# Designing a minibinder against a plant kinase fragment

A tyrosine sits in a loop just beyond a short strand of the target, a putative non-specific serine/threonine protein kinase from Pentapetalae. A short helix and loops rich in leucine and phenylalanine complete the site.

Target: MAATCLTMAAPQTNITIYQYALLALKARITSDPRNLIFTNWSTTTPICNWVGVTCGARHLRAATLNLSYFGLACTIPPKLGNLSFLVDLDITNNNFHRFLPQELACLRRLKLISLGYNKFTGMFPA

Starting binder: MIEKRKGKLRITIEPKESLEDATISLYKLVDSPEELKKAIEEFNKVVEEFSKLVEEHKRERERERQ

In silico complex, binder last:
Amino acid sequence: MAATCLTMAAPQTNITIYQYALLALKARITSDPRNLIFTNWSTTTPICNWVGVTCGARHLRAATLNLSYFGLACTIPPKLGNLSFLVDLDITNNNFHRFLPQELACLRRLKLISLGYNKFTGMFPA
Amino acid sequence: MIEKRKGKLRITIEPKESLEDATISLYKLVDSPEELKKAIEEFNKVVEEFSKLVEEHKRERERERQ
């Protein structure tokens, strides 16, 4: 049953893959009450400048995704598992809901996952 | 507060003023992809079980009001 981490990479560059993963997350946001993501996560800026995203100094890819205390109403997209350089994921104190996608297991460098104080038990109509 | 802890895995359920505001938390220092996969599976089981309890509670309250 488990999703595989061996999905074939698109012929696109690695930078495009990471941008698409973050945009998939942005597309899942139904409420951004502090207006932190809707205004800041724009394709006109590099992802390393996006609020909540910290890149590794050497590889310049997303290494930390920290959206804690943003108040987001959101679900986690399967594409988030494509952030292969991610070390820390912190979405503490938001309104994330539904289940974690199995594709998160593809985050082979992940050392810390923190999902505290969210709504993973509530139902949100689609 | 309900807390399940096993090694570096911590899953908690923190009630608030209403059952619908209760939260489920996951905090984990990940040693390997295999451990991460197991933590995701365990978390999703807790989410499923708790969601069933919330739904049963809502149905019971509706019946008592009618």

The 66-residue binder pairs its second strand with target Ile113 and Leu115, reaches Tyr117, and lays its helix across Leu100, Ala105 and Phe120. Residues numbered above 66 are always the target's; the others named here are the binder's. All structures and outcomes are predictions from a structural model, unverified by measurement.

## Trial 1: D21K/L36V/E41D/F43Y

Set against the starting design, the first incumbent, D21K/L36V/E41D/F43Y is predicted to bind less well. It has no reliable pose. Valine may underfill Leu36's place beside target Ala105, Leu107 and Leu110, while Tyr43 may push a hydroxyl among Leu100, Leu115 and Phe120.

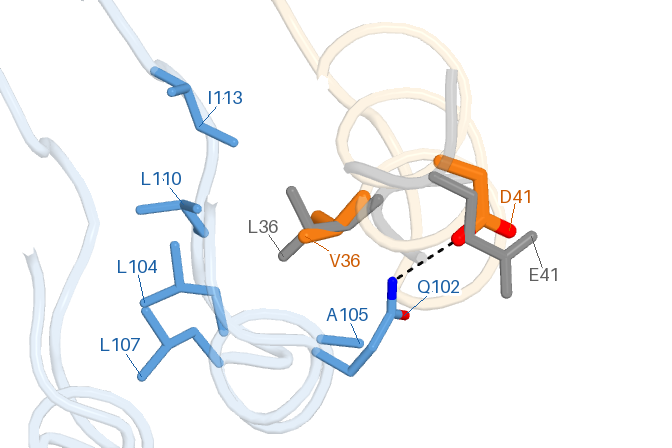
L36V and E41D near target Gln102, Ala105 and Leu110, with old side chains gray, new ones orange and target residues blue. The close-ups each come from a single predicted structure, whose polar contacts are dashed; the description keeps to bonds found in a majority of the models.

## Trial 2: I24F/Y27G/P33Q/L36F

The I24F/Y27G/P33Q/L36F variant loses predicted affinity. Its placement is uncertain, but glycine removes the ring that lay against target Leu112 and may loosen the pairing strand.

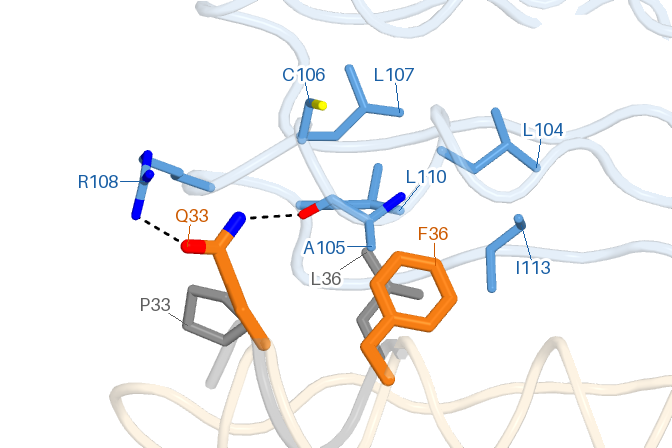
L36F and P33Q beside target Ala105, Arg108 and Leu110.

## Trial 3: K28N/I40E/F43V/N44Y

In K28N/I40E/F43V/N44Y, modelled recognition is far poorer than in the incumbent. No dependable pose emerges. Plausible costs are a charge where Ile40 met target Leu100 and Leu104, a smaller side chain replacing Phe43, and loss of the Asn44 amide that bonded to Leu100's backbone.

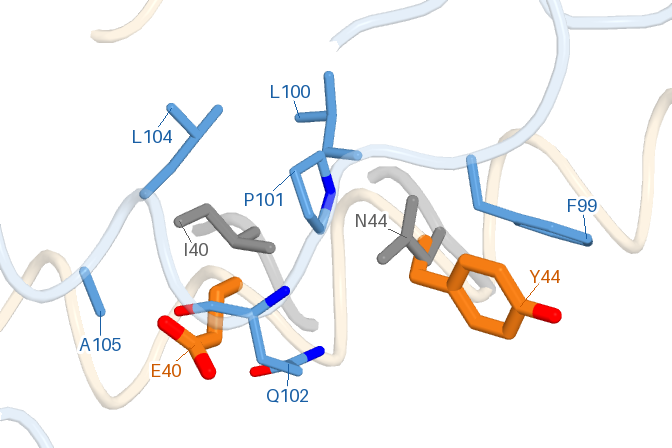
N44Y and I40E laid onto the earlier pose, near target Phe99, Leu100 and Leu104.

## Trial 4: T23L/Y27V

Against the incumbent, T23L/Y27V shows far inferior computed binding. Both substitutions lie in the second strand, where Thr23 touched target Tyr117 and Asn118, and Tyr27 touched Leu112. Without a trustworthy pose, their effects cannot be separated.

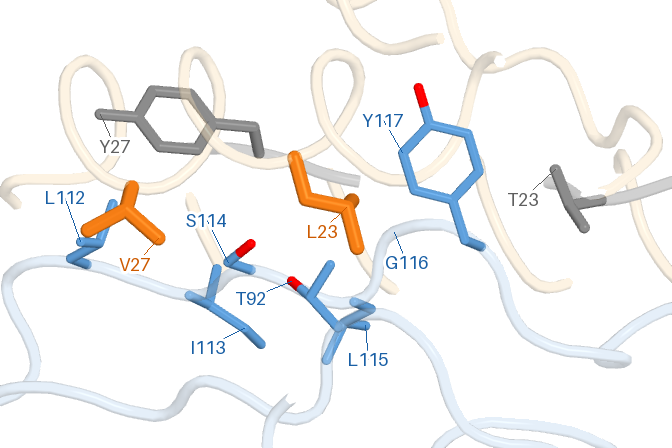
Y27V and T23L laid onto the earlier pose, near target Leu112 and Tyr117.

## Trial 5: I24V/Y27V/S32D/P33Q

The I24V/Y27V/S32D/P33Q variant roughly keeps its predicted affinity, and the incumbent stays. Val27 only grazes target Leu112, while Gln33 retains contact with Arg108 and adds a hydrogen bond to Ala105's backbone. These changes may offset each other. Tolerance of Val27 here casts suspicion on T23L in trial 4.

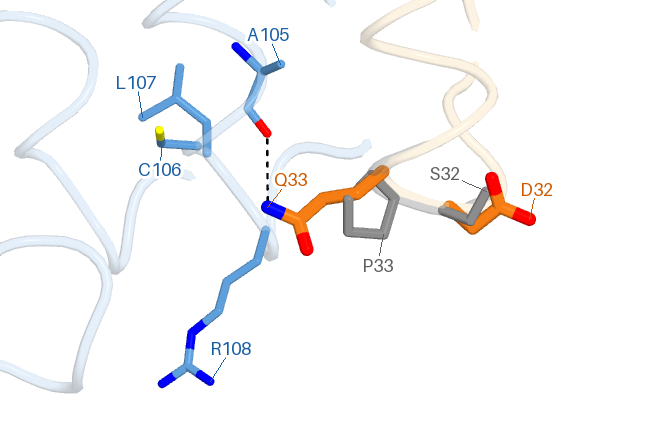
P33Q and S32D with target Ala105 and Arg108.

## Trial 6: Y27T/V47I

In Y27T/V47I, predicted recognition about equals the incumbent's, and neither substitution is kept. Thr27 gives up most contact with target Leu112. On the helix, Ile47 meets Phe99 and Phe120 as valine did, but loses Thr121.

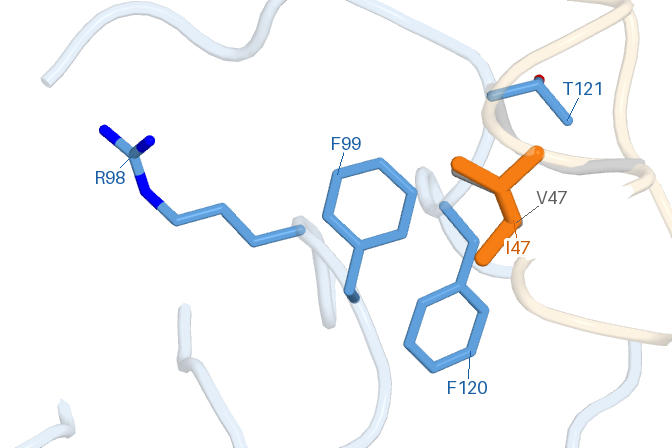
V47I beside target Phe99, Phe120 and Thr121.

## Trial 7: S25N/K28M/P33Q/F50L

Set against the incumbent, S25N/K28M/P33Q/F50L shows superior predicted binding, and all four substitutions carry forward. Asn25 keeps the hydrogen bond to target Tyr117's backbone and adds packing against Gly116. Gln33 bonds to Ala105's backbone, using a donor that proline lacks. Met28 preserves strand pairing with Ile113 but packs less, and Leu50 still touches Thr121. The two new amides may explain the gain, though neither is isolated.

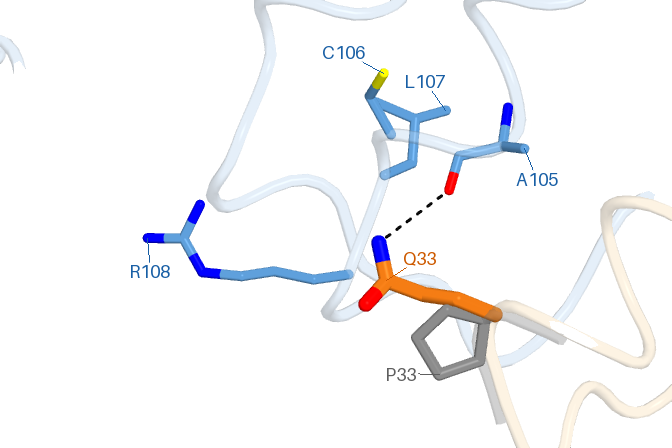
P33Q beside target Ala105 and Arg108.

## Trial 8: D21E/L29F/I40H/S51P

The D21E/L29F/I40H/S51P variant loses much of its predicted affinity. It cannot be placed reliably. Histidine brings polarity where Ile40 met target Leu100, Leu104 and Ala105, and Pro51 may distort the helix.

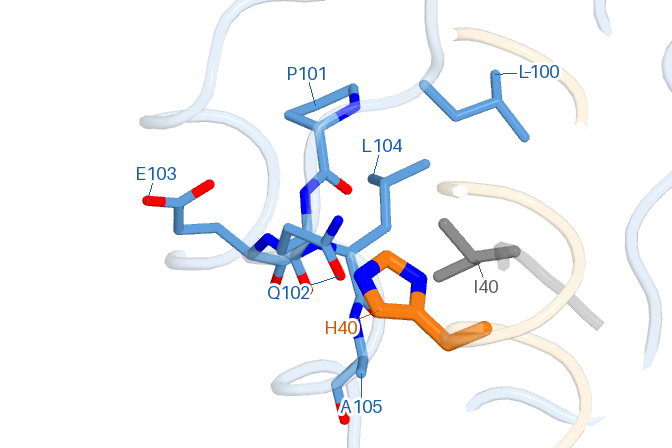
I40H laid onto the earlier pose, near target Leu100, Leu104 and Ala105.

## Trial 9: N25S/M28L/L50F/S51D

In N25S/M28L/L50F/S51D, modelled recognition is poorer than in the incumbent. Phe50 loses leucine's contact with target Thr121, yet Ser25 keeps its partners, Leu28 adds packing against Ile113 and Asp51 bonds to Gly122's backbone. With contacts also gained and lost elsewhere, no clear explanation emerges.

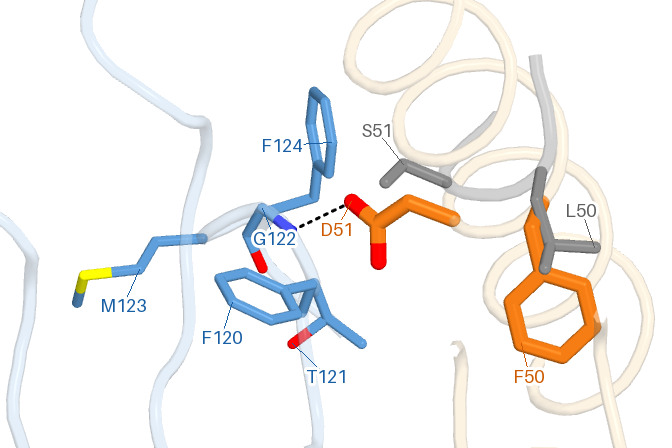
S51D and L50F near target Thr121 and Gly122.

## Trial 10: I2S/V47I

Compared with the incumbent, I2S/V47I is predicted to bind far better, and both substitutions are kept. Ile47 reaches target Phe124 as well as Phe99 and Phe120, while Ile24 gains a backbone bond with Phe120 and Glu20 meets Met123. Glu14 loses Tyr117. Position 2 makes no steady contact, so fuller packing among the aromatic rings is a plausible cause. However, V47I brought no gain alongside Y27T in trial 6, so the surrounding sequence or Ser2 may matter.

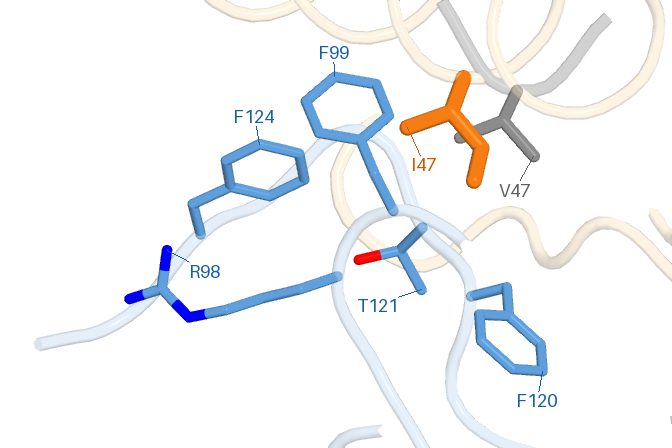
V47I among target Phe99, Phe120 and Phe124.

## Trial 11: N25S/Y27L/I47V/L50F

The N25S/Y27L/I47V/L50F variant suffers a large loss of computed affinity. Val47 no longer reaches target Phe124, Ser25 loses Gly116, Phe50 leaves Gly122, and Leu27 trades Leu112 for Ser114. Thinner packing along both strand and helix probably adds up.

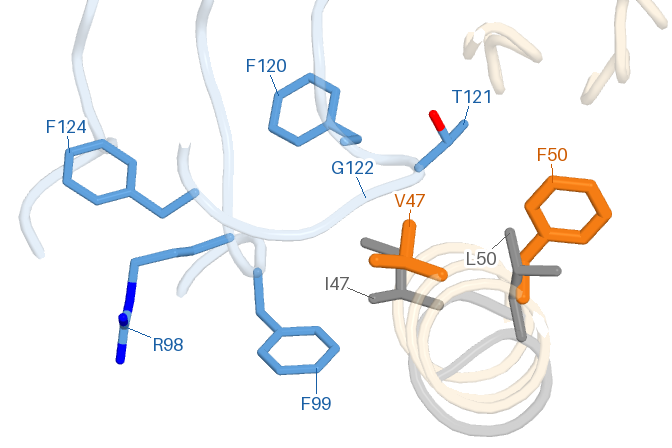
I47V and L50F near target Phe120, Gly122 and Phe124.

## Trial 12: I24V/Y27F/S32D/L36W

In I24V/Y27F/S32D/L36W, predicted recognition improves, making this the incumbent. Trp36 keeps leucine's contacts with target Ala105 and Leu110, adds Leu104 and Ile113, and bonds to Leu104's backbone. Indole seems suited here because it combines a broad nonpolar face with an NH donor. Phe27 adds Ser114 to Leu112, Val24 retains its backbone bond, and Asp32 has no steady partner. No substitution can be credited alone.

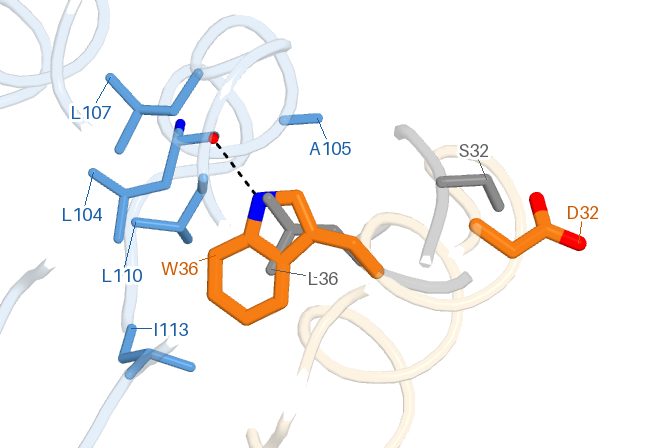
L36W and S32D with target Leu104, Leu110 and Ile113.

## Trial 13: N25S/F27Y/W36L/S51D

Set against the incumbent, N25S/F27Y/W36L/S51D shows inferior modelled binding. Leu36 forfeits the hydrogen bond to target Leu104 and packing against Leu104 and Ile113. The other substituted positions keep their partners, which points toward the missing indole, although Ile47 also slips from Phe124.

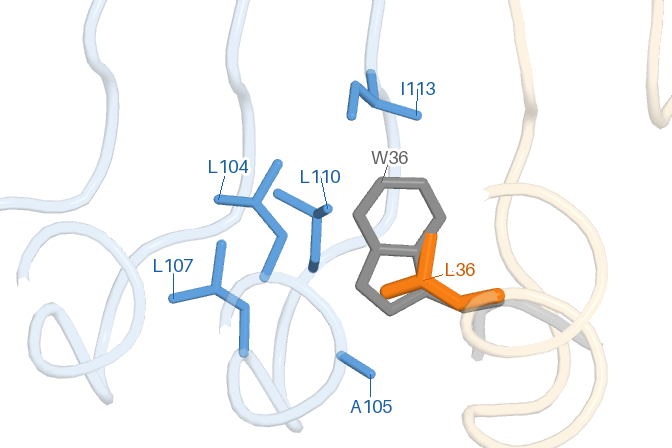
W36L near target Leu104, Leu110 and Ile113.

## Trial 14: E14Q/L26E/F43Q/L50E

The E14Q/L26E/F43Q/L50E variant loses predicted affinity sharply. No convincing pose remains. Leu26 lay against target Ile113 and Leu115, and Phe43 against Leu100 and Phe120. Burying charged or polar replacements there probably costs hydration with little in return.

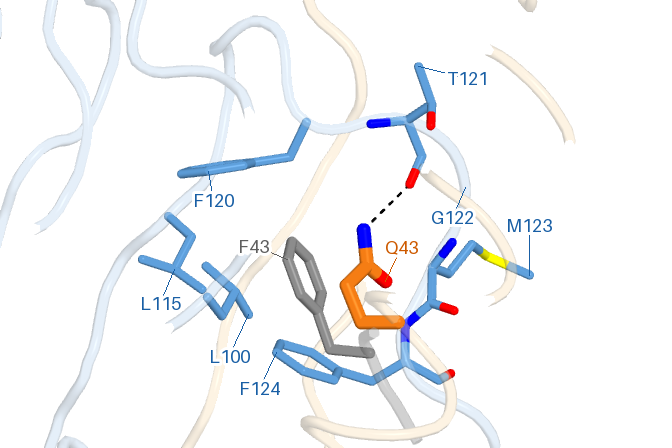
F43Q near target Leu100, Leu115 and Phe120.

## Trial 15: W36K/N44M

In W36K/N44M, computed recognition is far poorer than in the incumbent. The pose is unresolved. Lysine would bring charge to the nonpolar patch around target Leu104, and methionine cannot reproduce Asn44's hydrogen bond to Leu100's backbone.

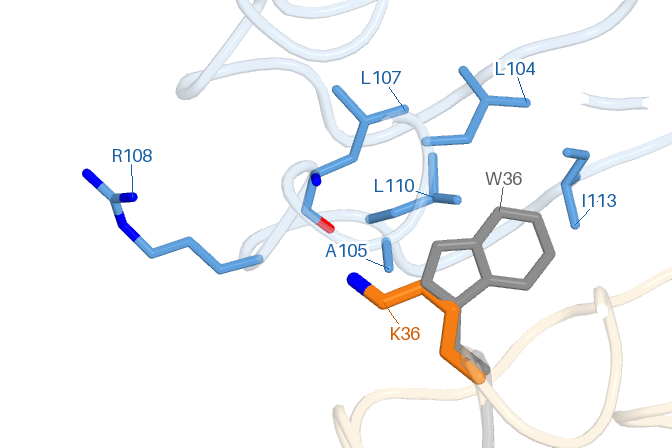
W36K laid onto the earlier pose, near target Leu104, Leu110 and Ile113.

## Trial 16: M28L/W36F/L50H/S51D

Against the incumbent, M28L/W36F/L50H/S51D is predicted to bind far less well. Phe36 keeps tryptophan's packing partners but cannot hydrogen-bond to target Leu104. His50 loses Thr121 and Gly122, Asp51 bonds to Thr121 instead of Gly122, and Leu28 gains packing against Ile113 as Leu26 loses it. Several of these changes may contribute.

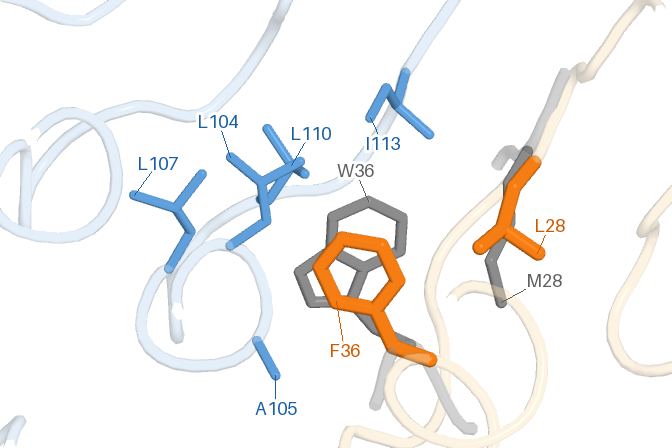
W36F and M28L near target Leu104, Leu110 and Ile113.

## Trial 17: N25Y/F27Y/M28F/S51M

The N25Y/F27Y/M28F/S51M variant loses a great deal of predicted affinity. Positions 25, 28 and 51 lose their hydrogen bonds to the target backbone at Tyr117, Ile113 and Gly122, respectively, and Val24 unpairs from Phe120. The bulky new rings may disturb the strand's alignment.

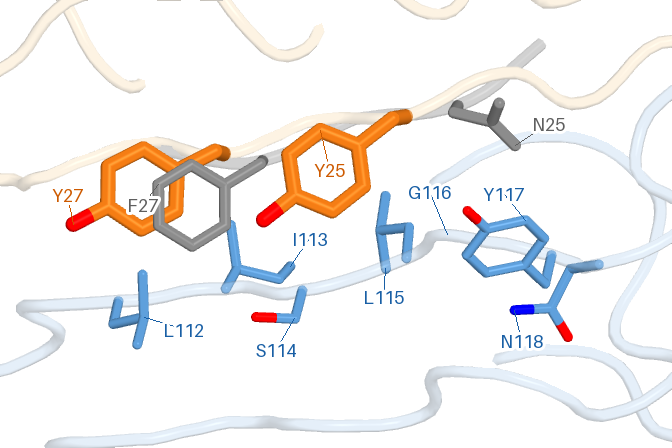
N25Y and F27Y beside target Leu112, Gly116 and Tyr117.

## The resulting design

The best design comes from trial 12 and is predicted to bind far better than the start. It carries I2S/I24V/S25N/Y27F/K28M/S32D/P33Q/L36W/V47I/F50L.

Final binder: MSEKRKGKLRITIEPKESLEDATVNLFMLVDDQEEWKKAIEEFNKVIEELSKLVEEHKRERERERQ

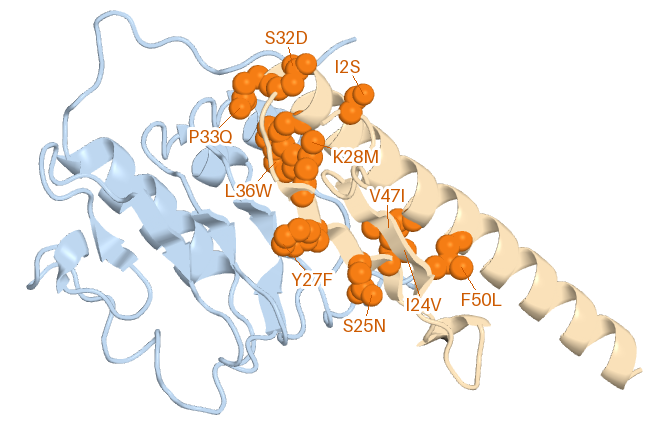
The final complex, with the target pale blue, the binder pale orange and side chains that differ from the start as orange spheres.

## What this target wants

The predictions favor a binder whose backbone at positions 24, 26, 28 and 30 pairs with target Phe120, Leu115, Ile113 and Lys111. Along that stretch they favor a compact amide at 25, leucine at 26 and an aromatic ring at 27.

On the helix, they favor tryptophan at 36 for both packing and hydrogen bonding, nonpolar Ile40 and Phe43, isoleucine at 47 among the target's phenylalanines, and leucine at 50. Polar Gln33, Asn44 and Ser51 bond to the target's backbone.

They disfavor charged or strongly polar residues at 26, 36, 40, 43 and 50, bulky rings at 25 and 28, glycine in the pairing strand and proline within the helix. Because every trial combines substitutions, these preferences for individual positions remain inferences.